Scientist: The target is a DUF2513 domain-containing protein from Yersinia, possibly just one domain of it: MYQKNPELMHDILVKVTQLGVHDSGISPYQFSPHEPEYVGYQMMCMDDMDLVDAKKSNADDSEIKFDYIIVGLTPAGYEYLANH

The starting antibody Fv is: VH: DVQLVESGGGLVQPGGSRKLSCAASGFTFSEYAMHWVRQAPEMGLEWVAYIGKKGSVKYYGDTVKGRFTISRDNPKNTLFLQMTSLRSEDTAMYYCARLDIYRSRIGEPETYWGQGTSVTVSS VL: NIMLTQSPSSLAVSAGERVTMSCKSTQSVSDNPLFRNAYAWYQQKPGQSPKLLIYWVSNRHSGVPDRFTGSGSGTDFTLTINSVQPEDLAVYYCHQFFGLYTFGGGTKLEIK

This is the structural model for those sequences.
């Protein structure tokens, strides 16, 4: 159904690098005009690719299927961003 | 309590092989990347290898690339380092580590180290 | 291909003195400003595992006394201990974590 979107994945990675110590993380709702579930799917794929450190949001009451919070990059995420 | 316990060290002949293990407990092992770091007698720290949480992404230090293989068994909470073509320069204390330093952009980084297992390469 | 060179390799000072130690990389880890500050400092006391002191050049880990200060940019990074205490006897390592992980050779601090 959904496909990987390399350009959106790159944009997500860049936003993760801008997190500060007091931030709460990157959510699927922060990439308008993209739909949150579609962004969440990208985040799930990025977690499976070991590009990000992500965890499922408070899943019991989540409005979308792929409700992830990204809290950091992995070494692979940094490498991906440097080469794309 | 996070615990990392290394094993499998010992005396090995040059050119020999050895497989190190690290048993992890006190955290969800499959959610974290893991590292091997070594320290030769009276020498500094040397990063050896990285493995991503899924076990598919791996990186190696230049001095061990092609000779060492990092792997993990997530159901068994175990990290491995397969060493081959061992040299005297590989003599060191080998540490299993969880180093979340880049995760620290949100909150503080957490670093955990095992006690180490000693490998001596001597004829 | 990044190497980290620390200097001095060792030094001995009296308690209360100010100590500065250097870490230089052979090249910038990246031209991209997002990555060029991916440096940290670790303290390793005798018989202990390394402990994180400073991350992303200048952020002090919690529980680290404010006498420890990290600074630097480009290829030159510095750890300063403003008034050395006896418990600061350790080897100090700089560490780079962009792409690959690299440690410096260490600076051994002794108290006279």
């Amino acid at each position: 159904m959904y496909q990987k979107n390399p350009e959106l994945m790159h944009d997500i990675l860049v936003k993760v690098t801008q997190l500060g110590v007091h931030d709460s993380g990157i959510s699927p709702y922060q990439f308008s005009p993209h739909e949150p579930e579609y962004v969440g799917y990208q985040m799930m794929c990025m977690d499976d690719m070991d590009l990000v450190d992500a965890k499922k949001s408070n899943a019991d009451d989540s409005e979308i299927k792929f409700d992830y919070i990204i809290v950091g990059l992995t070494p692979a995420g940094y490498e991906y961003l440097a080469n794309h | 309590d996070v615990q990392l316990v290394e094993s499998g060290g010992g005396l090995v002949q040059p050119g020999g092989s050895r497989k190190l293990s690290c048993a992890a407990s006190g955290f969800t092992f499959s959610e974290y990347a893991m590292h091997w770091v070594r320290q030769a007698p009276e020498m500094g720290l040397e990063w050896v290898a990285y493995i991503g949480k899924k076990g598919s992404v791996k990186y190696y230090g230049d001095t061990v690339k092609g000779r060492f293989t990092i792997s993990r068994d997530n159901p068994k909470n175990t990290l491995f380092l397969q060493m081959t073509s061992l040299r005297s320069e590989d003599t060191a204390m080998y540490y299993c580590a969880r180093l979340d330093i880049y995760r620290s952009r949100i909150g503080e980084p957490e670093t955990y180290w095992g006690q180490g297992t000693s490998v001596t390469v001597s004829s | 291909n990044i190497m980290l060179t620390q200097s001095p390799s060792s030094l001995a000072v009296s308690a209360g003195e100010r100590v500065t130690m250097s870490c230089k990389s052979t090249q910038s880890v990246s031209d991209n400003p997002l990555f060029r500050n991916a440096y940290a400092w670790y303290q390793q006391k005798p018989g202990q595992s390394p402990k994180l002191l400073i991350y992303w050049v200048s952020n002090r880990h919690s529980g680290v006394p404010d006498r420890f200060t990290g600074s630097g940019s480009g290829t030159d990074f510095t750890l300063t201990i403003n008034s050395v205490q006896p418990e600061d006897l350790a080897v100090y390592y700089c560490h780079q974590f962009f792409g690959l992980y690299t440690f410096g050779g260490g600076t051994k601090l002794e108290i006279k």

Where do they meet?

Colleague: I'll mark heavy and light chain residues H: and L:, numbered sequentially along each chain, and leave target residues unprefixed. CDR-H2 faces an acidic stretch from Asp47 to Asp53, CDR-H3 reaches Leu19, Val21 and Val71, and the light chain meets Thr17 and the helix carrying Pro75 and Tyr78. All structures and outcomes here are computed, with no measured affinities behind them. Each variant is compared with the parent sequence, the best design so far.

Scientist: What about L:F35Y with L:F98L? In CDR-L1, L:Phe35 packs against Thr17, Tyr78 and Leu81; in CDR-L3, L:Phe98 meets Tyr78 and Ala82.

Colleague: Predicted affinity rises, and both edits enter the parent sequence. L:Tyr35 keeps only Tyr78, while L:Leu98 settles against Pro75. A smaller side chain may fit this helix better, though the contacts don't clearly explain the gain.

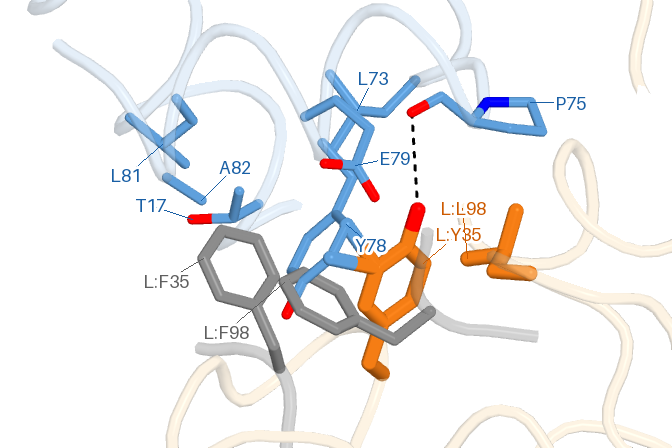
L:F35Y and L:F98L near Thr17, Pro75 and Tyr78, with old side chains gray, new ones orange and target residues blue. Here and below, any dashes link polar atoms that lie close in one sampled model; a bond that most other predictions lack is treated as absent in the text.

Scientist: And H:G52K with H:I106Y? H:Gly52 grazes Asp50, while H:Ile106 nestles among Leu19, Asp23, Ser24, Gly25 and Val71.

Colleague: The modelled interaction gets much weaker. No reliable pose emerges, so crowding by the larger side chains is only a guess.

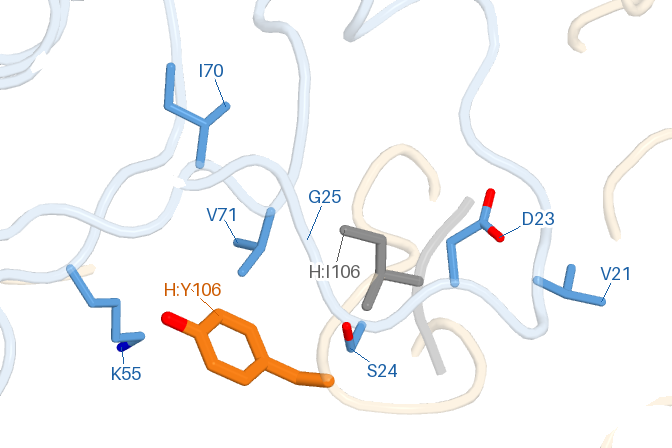
H:I106Y laid onto the earlier pose, near Asp23, Ser24 and Val71.

Scientist: In CDR-H1, H:Glu31 forms a salt bridge with Lys55, and in CDR-H3, H:Tyr102 rests on Thr74. What do H:E31D and H:Y102Q do?

Colleague: This is a far better predicted binder and becomes the parent sequence. H:Asp31 only brushes Lys55, and H:Gln102 Leu73. Elsewhere, H:Lys53 gains a salt bridge to Asp50, and H:Ser104 and H:Ile106 form backbone hydrogen bonds with Leu73 and Val71. Losing the ring may let CDR-H3 lie closer to that strand.

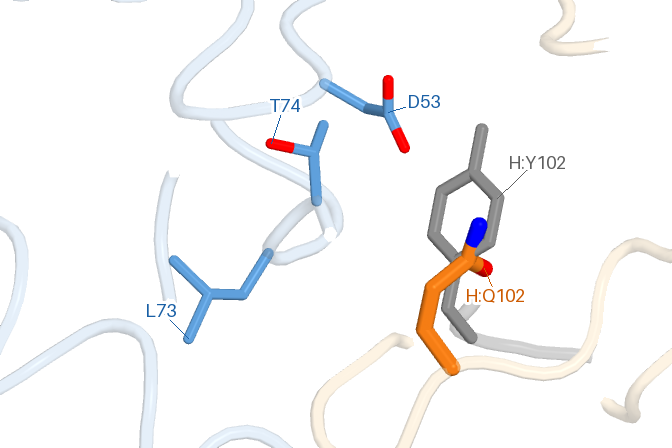
H:Y102Q beside Asp53, Leu73 and Thr74.

Scientist: H:Arg105 and H:Gly107 both hydrogen-bond to Val21, backbone to backbone. How do H:R105G and H:G107E fare?

Colleague: Predicted affinity falls sharply. The pose shifts: H:Gly105 bonds to Asp23's backbone, H:Glu107 pairs with Lys55, and H:Ser104 loses Thr17 and Leu73. Moving a flexible glycine probably reshapes the loop, at a cost the new salt bridge cannot repay.

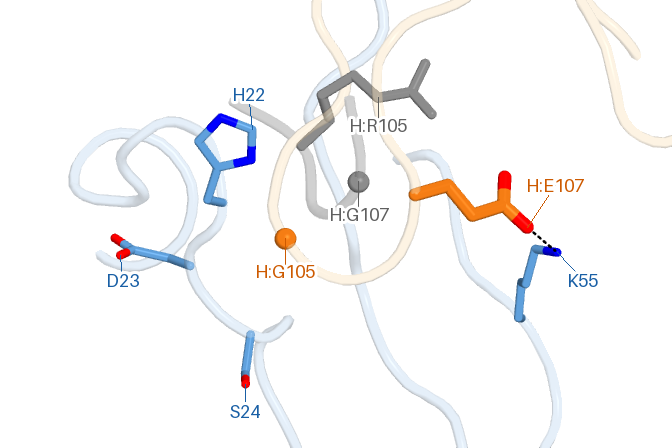
H:R105G and H:G107E near Asp23 and Lys55, with the old binder laid onto the new pose.

Scientist: Take H:D31Y with L:L34Q. H:Asp31 skims Lys55, and L:Leu34 lies against Thr17, Tyr78 and Leu81.

Colleague: Predicted affinity holds about level, so the parent sequence stays. H:Tyr31 grazes Asp53, and L:Gln34 hydrogen-bonds to Thr17's backbone, perhaps compensating for the lost packing.

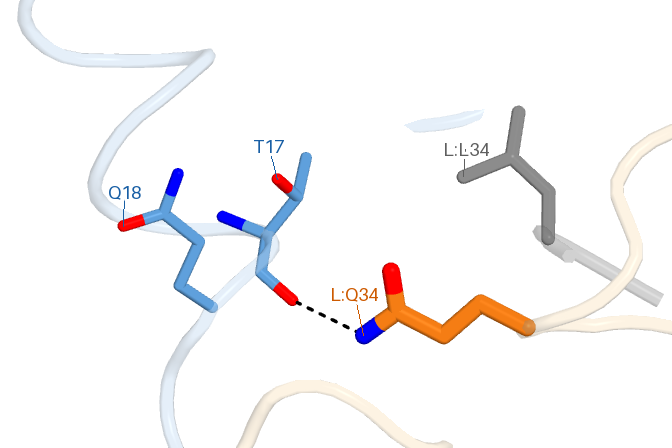
L:L34Q near Thr17 and Gln18, with the old binder laid onto the new pose.

Scientist: What of H:Y59M with H:I106R? In CDR-H2, H:Tyr59 packs against and hydrogen-bonds to Glu79, while H:Ile106 holds its niche by Val71.

Colleague: They are predicted to destabilize the complex severely. In a shifted pose, H:Met59 meets Pro75, H:Arg106 hardly reaches Asp23, and salt bridges to Asp47 and Asp50 break. A long, charged side chain seems ill suited to isoleucine's niche.

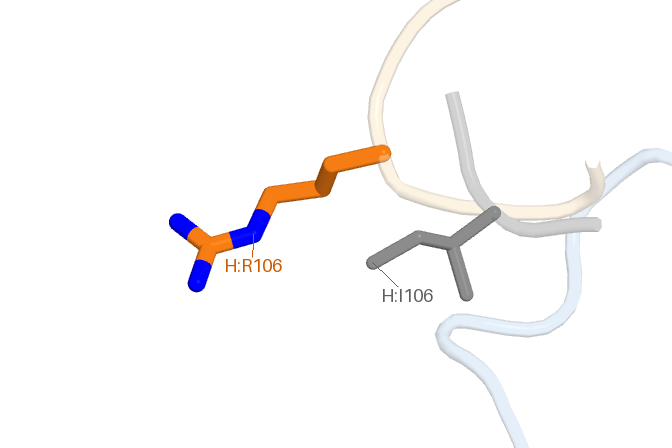
H:I106R, with the old binder laid onto the new pose and no target residue near enough to draw.

Scientist: And L:L100M with L:Y101G? L:Leu100 has no lasting target contact, and L:Tyr101 just brushes Pro75.

Colleague: That is a poorer predicted binder. Neither new residue holds the target, and H:Lys53 loses Asp50, Val52 and Asp53. The tyrosine may help support the neighbouring loops.

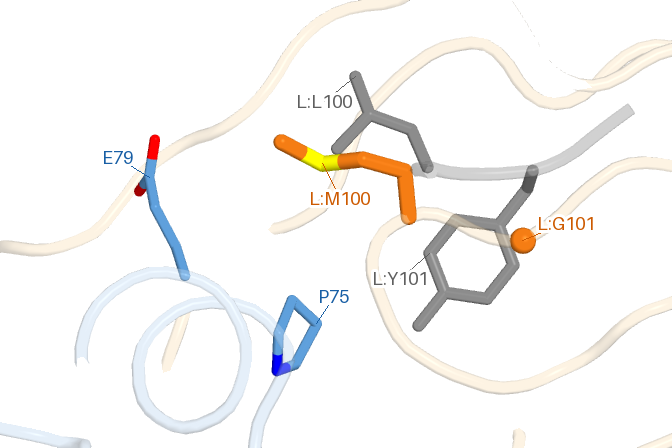
L:Y101G and L:L100M near Pro75 and Glu79.

Scientist: H:Val57 sits against Asp50 and Ala76, and H:Arg105 has its backbone bond to Val21. What happens with H:V57L and H:R105Y?

Colleague: The variant is expected to be a much weaker binder. H:Leu57 keeps both partners, but H:Tyr105 trades the Val21 bond for packing on Val71, and H:Lys53 loses Asp50 and Val52. Both heavy-chain loops appear disturbed.

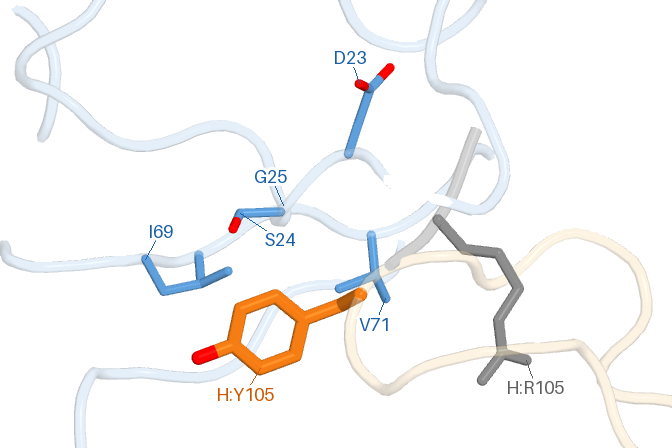
H:R105Y near Asp23 and Val71, with the old binder laid onto the new pose.

Scientist: How about H:K53M with H:R105K? H:Lys53 bridges Asp47, Asp50 and Asp53 and bonds to Val52's backbone; H:Arg105 bonds to Val21.

Colleague: Predicted affinity drops steeply. H:Met53 merely packs against Asp53, and neutral methionine cannot offset the clustered negative charge. H:Lys105 stays positive but loses the Val21 bond, so charge alone seems insufficient there.

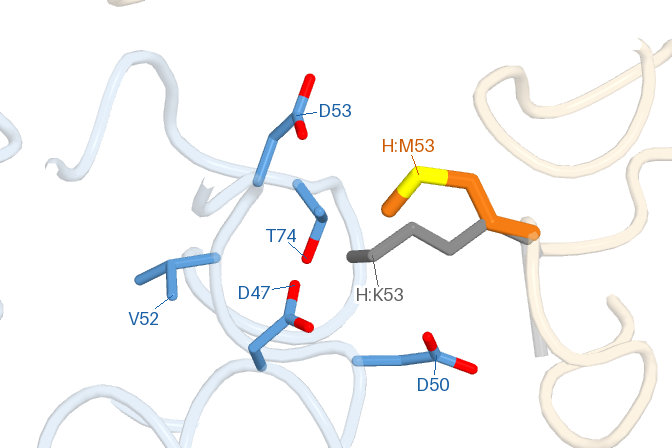
H:K53M among Asp47, Asp50, Val52 and Asp53.

Scientist: Consider H:Y50F with H:V57L. H:Tyr50 rests on Pro75, and H:Val57 on Asp50 and Ala76.

Colleague: The modelled interaction weakens greatly. H:Phe50 keeps Pro75, but H:Leu57 and H:Lys53 both lose Asp50. The missing hydroxyl or the longer leucine could unsettle that polar spot.

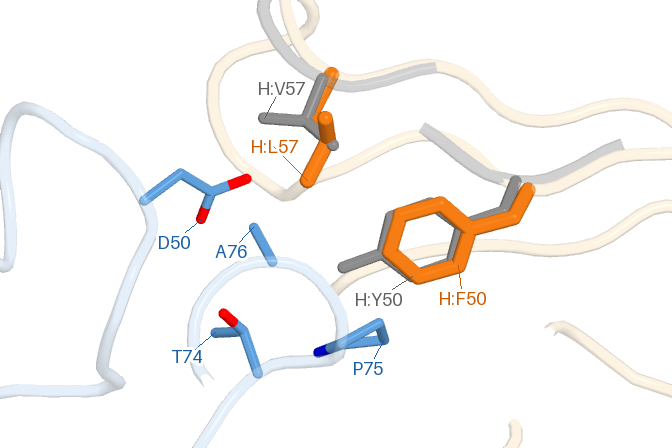
H:V57L and H:Y50F near Asp50, Pro75 and Ala76.

Scientist: What if H:R105Y comes with L:Y55S? H:Arg105 bonds to Val21, which the framework residue L:Tyr55 lightly touches.

Colleague: That gives a far poorer predicted binder. H:Tyr105 only skims Val71, L:Ser55 makes no lasting contact, and H:Ser104 loses Thr17 and Leu73. CDR-H3 probably slips out of register.

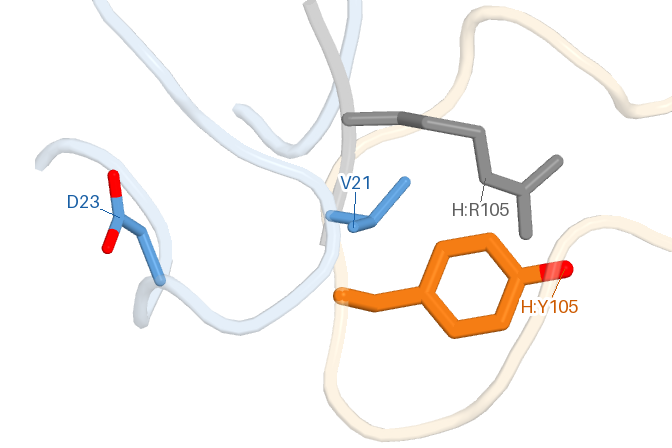
H:R105Y near Val21 and Asp23, with the old binder laid onto the new pose.

Scientist: And H:D31E with H:R103V? H:Asp31 grazes Lys55, and H:Arg103 grazes Tyr78.

Colleague: The pair is predicted to stabilize the complex and joins the parent sequence. The longer H:Glu31 restores the Lys55 salt bridge. H:Val103 has no lasting target contact, but L:Tyr35 gains Thr17 and Leu81, and L:Arg36 bonds to Leu19's backbone. Removing arginine's bulk may let CDR-L1 approach, though either edit could be responsible.

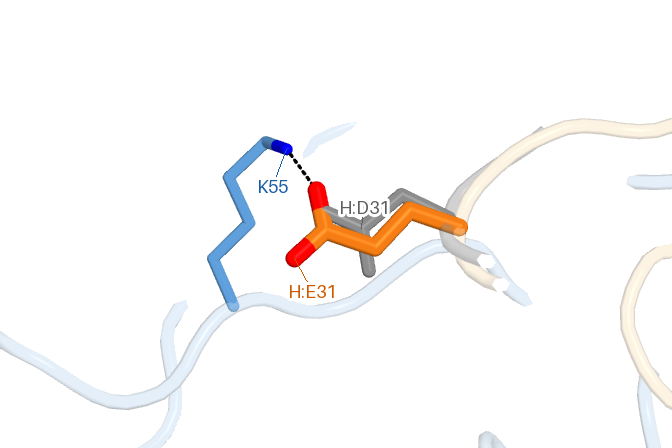
H:D31E beside Lys55.

Scientist: H:Tyr59 now covers Pro75 and bonds to Glu79, while H:Pro109 brushes Val21. What do H:Y59V and H:P109D bring?

Colleague: A large fall in predicted affinity. The pose moves, H:Val59 scarcely reaches Glu79, H:Asp109 is out of contact, and H:Lys53 loses Asp50, Val52 and Asp53. Valine lacks tyrosine's reach and hydroxyl, and proline may have braced CDR-H3.

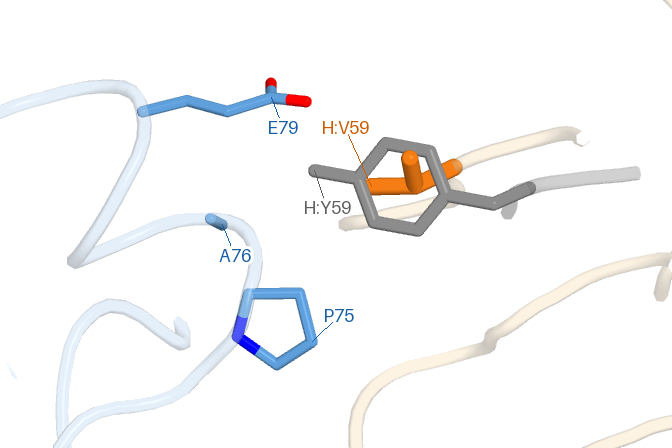
H:Y59V near Pro75, Ala76 and Glu79.

Scientist: Then H:Y50M with H:I106L? H:Tyr50 contacts Pro75, and H:Ile106 spans Leu19, Asp23 to Gly25, and Val71.

Colleague: The complex is predicted to be strongly destabilized. H:Met50 retains Pro75 and H:Leu106 keeps the backbone bond to Val71, but its Leu19 and Gly25 contacts go, and L:Tyr35 loses Thr17 and Leu81. Side-chain shape seems to matter as well as hydrophobicity.

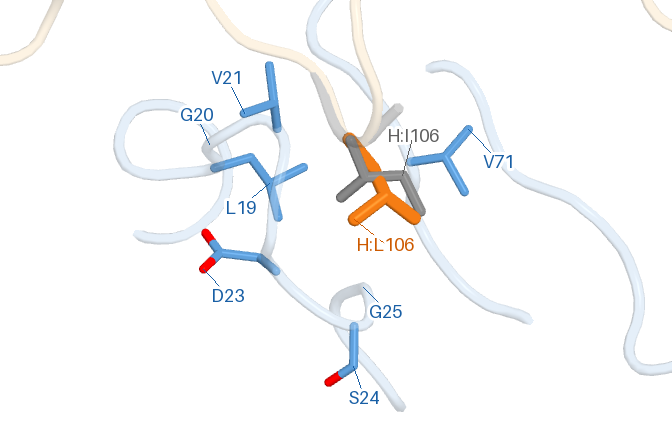
H:I106L among Leu19, Asp23, Gly25 and Val71.

Scientist: What about H:G52W with L:L98V? H:Gly52 skims Asp50, and L:Leu98 now leans on Tyr78.

Colleague: The modelled interaction becomes far weaker. L:Val98 keeps Tyr78, and H:Trp52 packs against Asp50, Val52, Asp53 and Thr74. However, H:Lys53 loses Asp50 and Val52 and ends up near the like-charged Lys55. The ring likely takes the space that lysine needs.

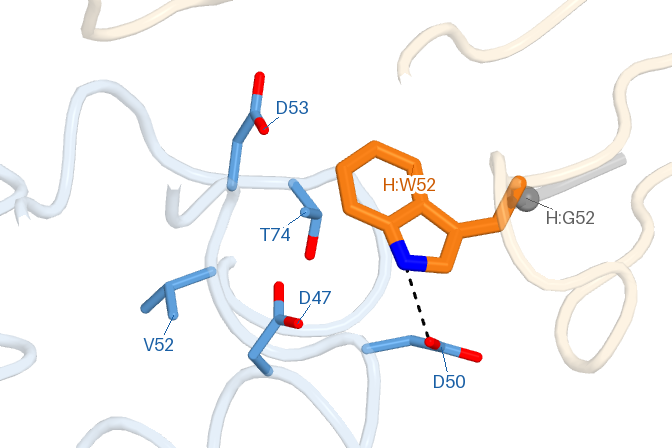
H:G52W near Asp50, Val52, Asp53 and Thr74.

Scientist: And H:V57T with L:L98I, where H:Val57 touches Asp50 and Ala76, and L:Leu98 touches Tyr78?

Colleague: Predicted affinity is essentially unchanged, and the parent sequence stands. H:Thr57, much like valine in shape, hydrogen-bonds to Asp50, while L:Ile98 keeps Tyr78. Both look like even exchanges.

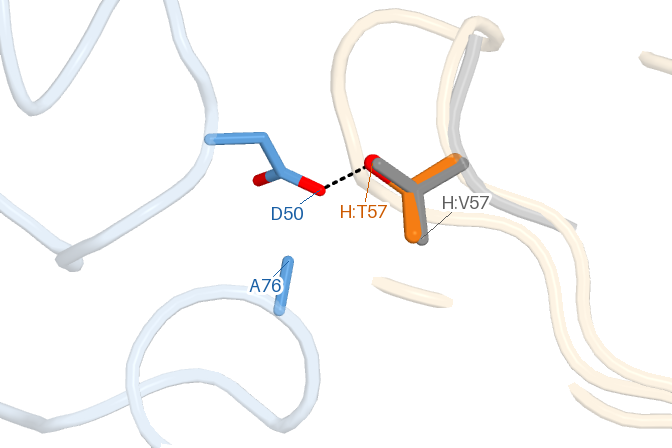
H:V57T beside Asp50 and Ala76.

Scientist: H:Lys54 pairs with Asp47, and H:Arg105 bonds to Val21. How do H:K54R and H:R105L turn out?

Colleague: This variant is expected to be a weaker binder. H:Arg54 bridges both Asp47 and Asp48, but H:Leu105 loses the Val21 bond and H:Ile106 loses Ser24. The disruption in CDR-H3 probably outweighs the added salt bridge.

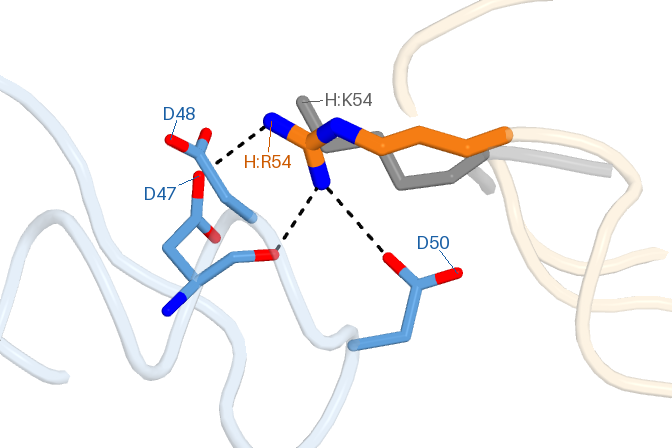
H:K54R near Asp47, Asp48 and Asp50.

Scientist: What about H:Y59D with H:E108I? H:Tyr59 engages Pro75 and Glu79, and H:Glu108 grazes Val21.

Colleague: Predicted affinity falls. H:Ile108 still only grazes Val21, H:Asp59 loses touch with the target, and H:Lys53 loses Asp50 and Val52. Aspartate is short, and Glu79 may repel it.

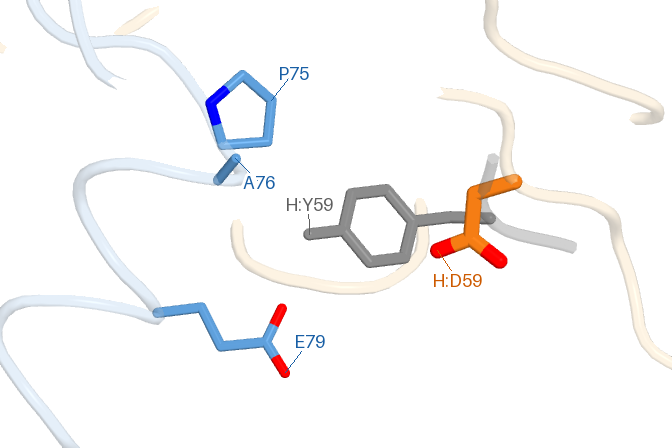
H:Y59D near Pro75, Ala76 and Glu79.

Scientist: Which design comes out best overall?

Colleague: The one carrying H:Y102Q, H:R103V, L:F35Y and L:F98L, with H:Glu31 restored. It has a confidently modelled interface and is a far better predicted binder than the start: VH: DVQLVESGGGLVQPGGSRKLSCAASGFTFSEYAMHWVRQAPEMGLEWVAYIGKKGSVKYYGDTVKGRFTISRDNPKNTLFLQMTSLRSEDTAMYYCARLDIQVSRIGEPETYWGQGTSVTVSS VL: NIMLTQSPSSLAVSAGERVTMSCKSTQSVSDNPLYRNAYAWYQQKPGQSPKLLIYWVSNRHSGVPDRFTGSGSGTDFTLTINSVQPEDLAVYYCHQFLGLYTFGGGTKLEIK

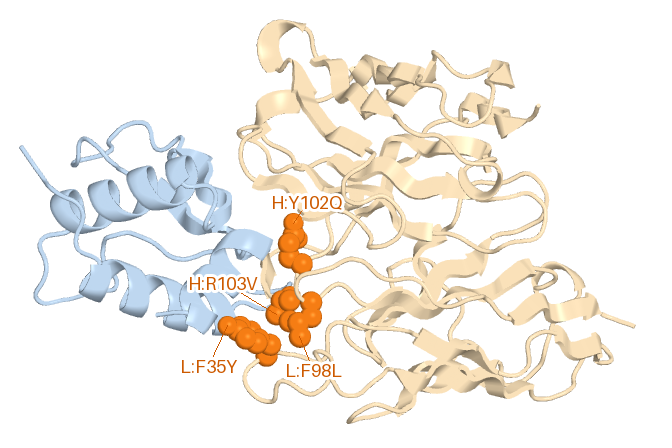
The whole final complex, with the target pale blue, the binder pale orange and side chains that differ from the start as orange spheres.

Scientist: So what does this target want from a binder?

Colleague: The predictions favor positive charge at the acidic stretch, above all H:Lys53 among Asp47, Asp50 and Asp53, with H:Lys54 alongside and H:Gly52 leaving room. They favor a CDR-H3 that pairs its backbone with Val21, Val71 and Leu73, using H:Ser104, H:Arg105, the branched H:Ile106 and H:Gly107, preceded by the smaller H:Gln102 and H:Val103. At the Pro75 helix, they favor tyrosines at H:50, H:59, L:35 and L:101, with leucine or isoleucine at L:98. Valine or threonine suits H:57, and H:Glu31 reaches Lys55.

Avoid bulk at H:52, leucine at H:57, neutralizing H:Lys53, or replacing H:Arg105, H:Ile106 or the heavy-chain tyrosines at 50 and 59. Because the edits come in pairs, each position's role is an inference, but new contacts repeatedly fail to make up for a displaced H:Lys53 or lost backbone bonds.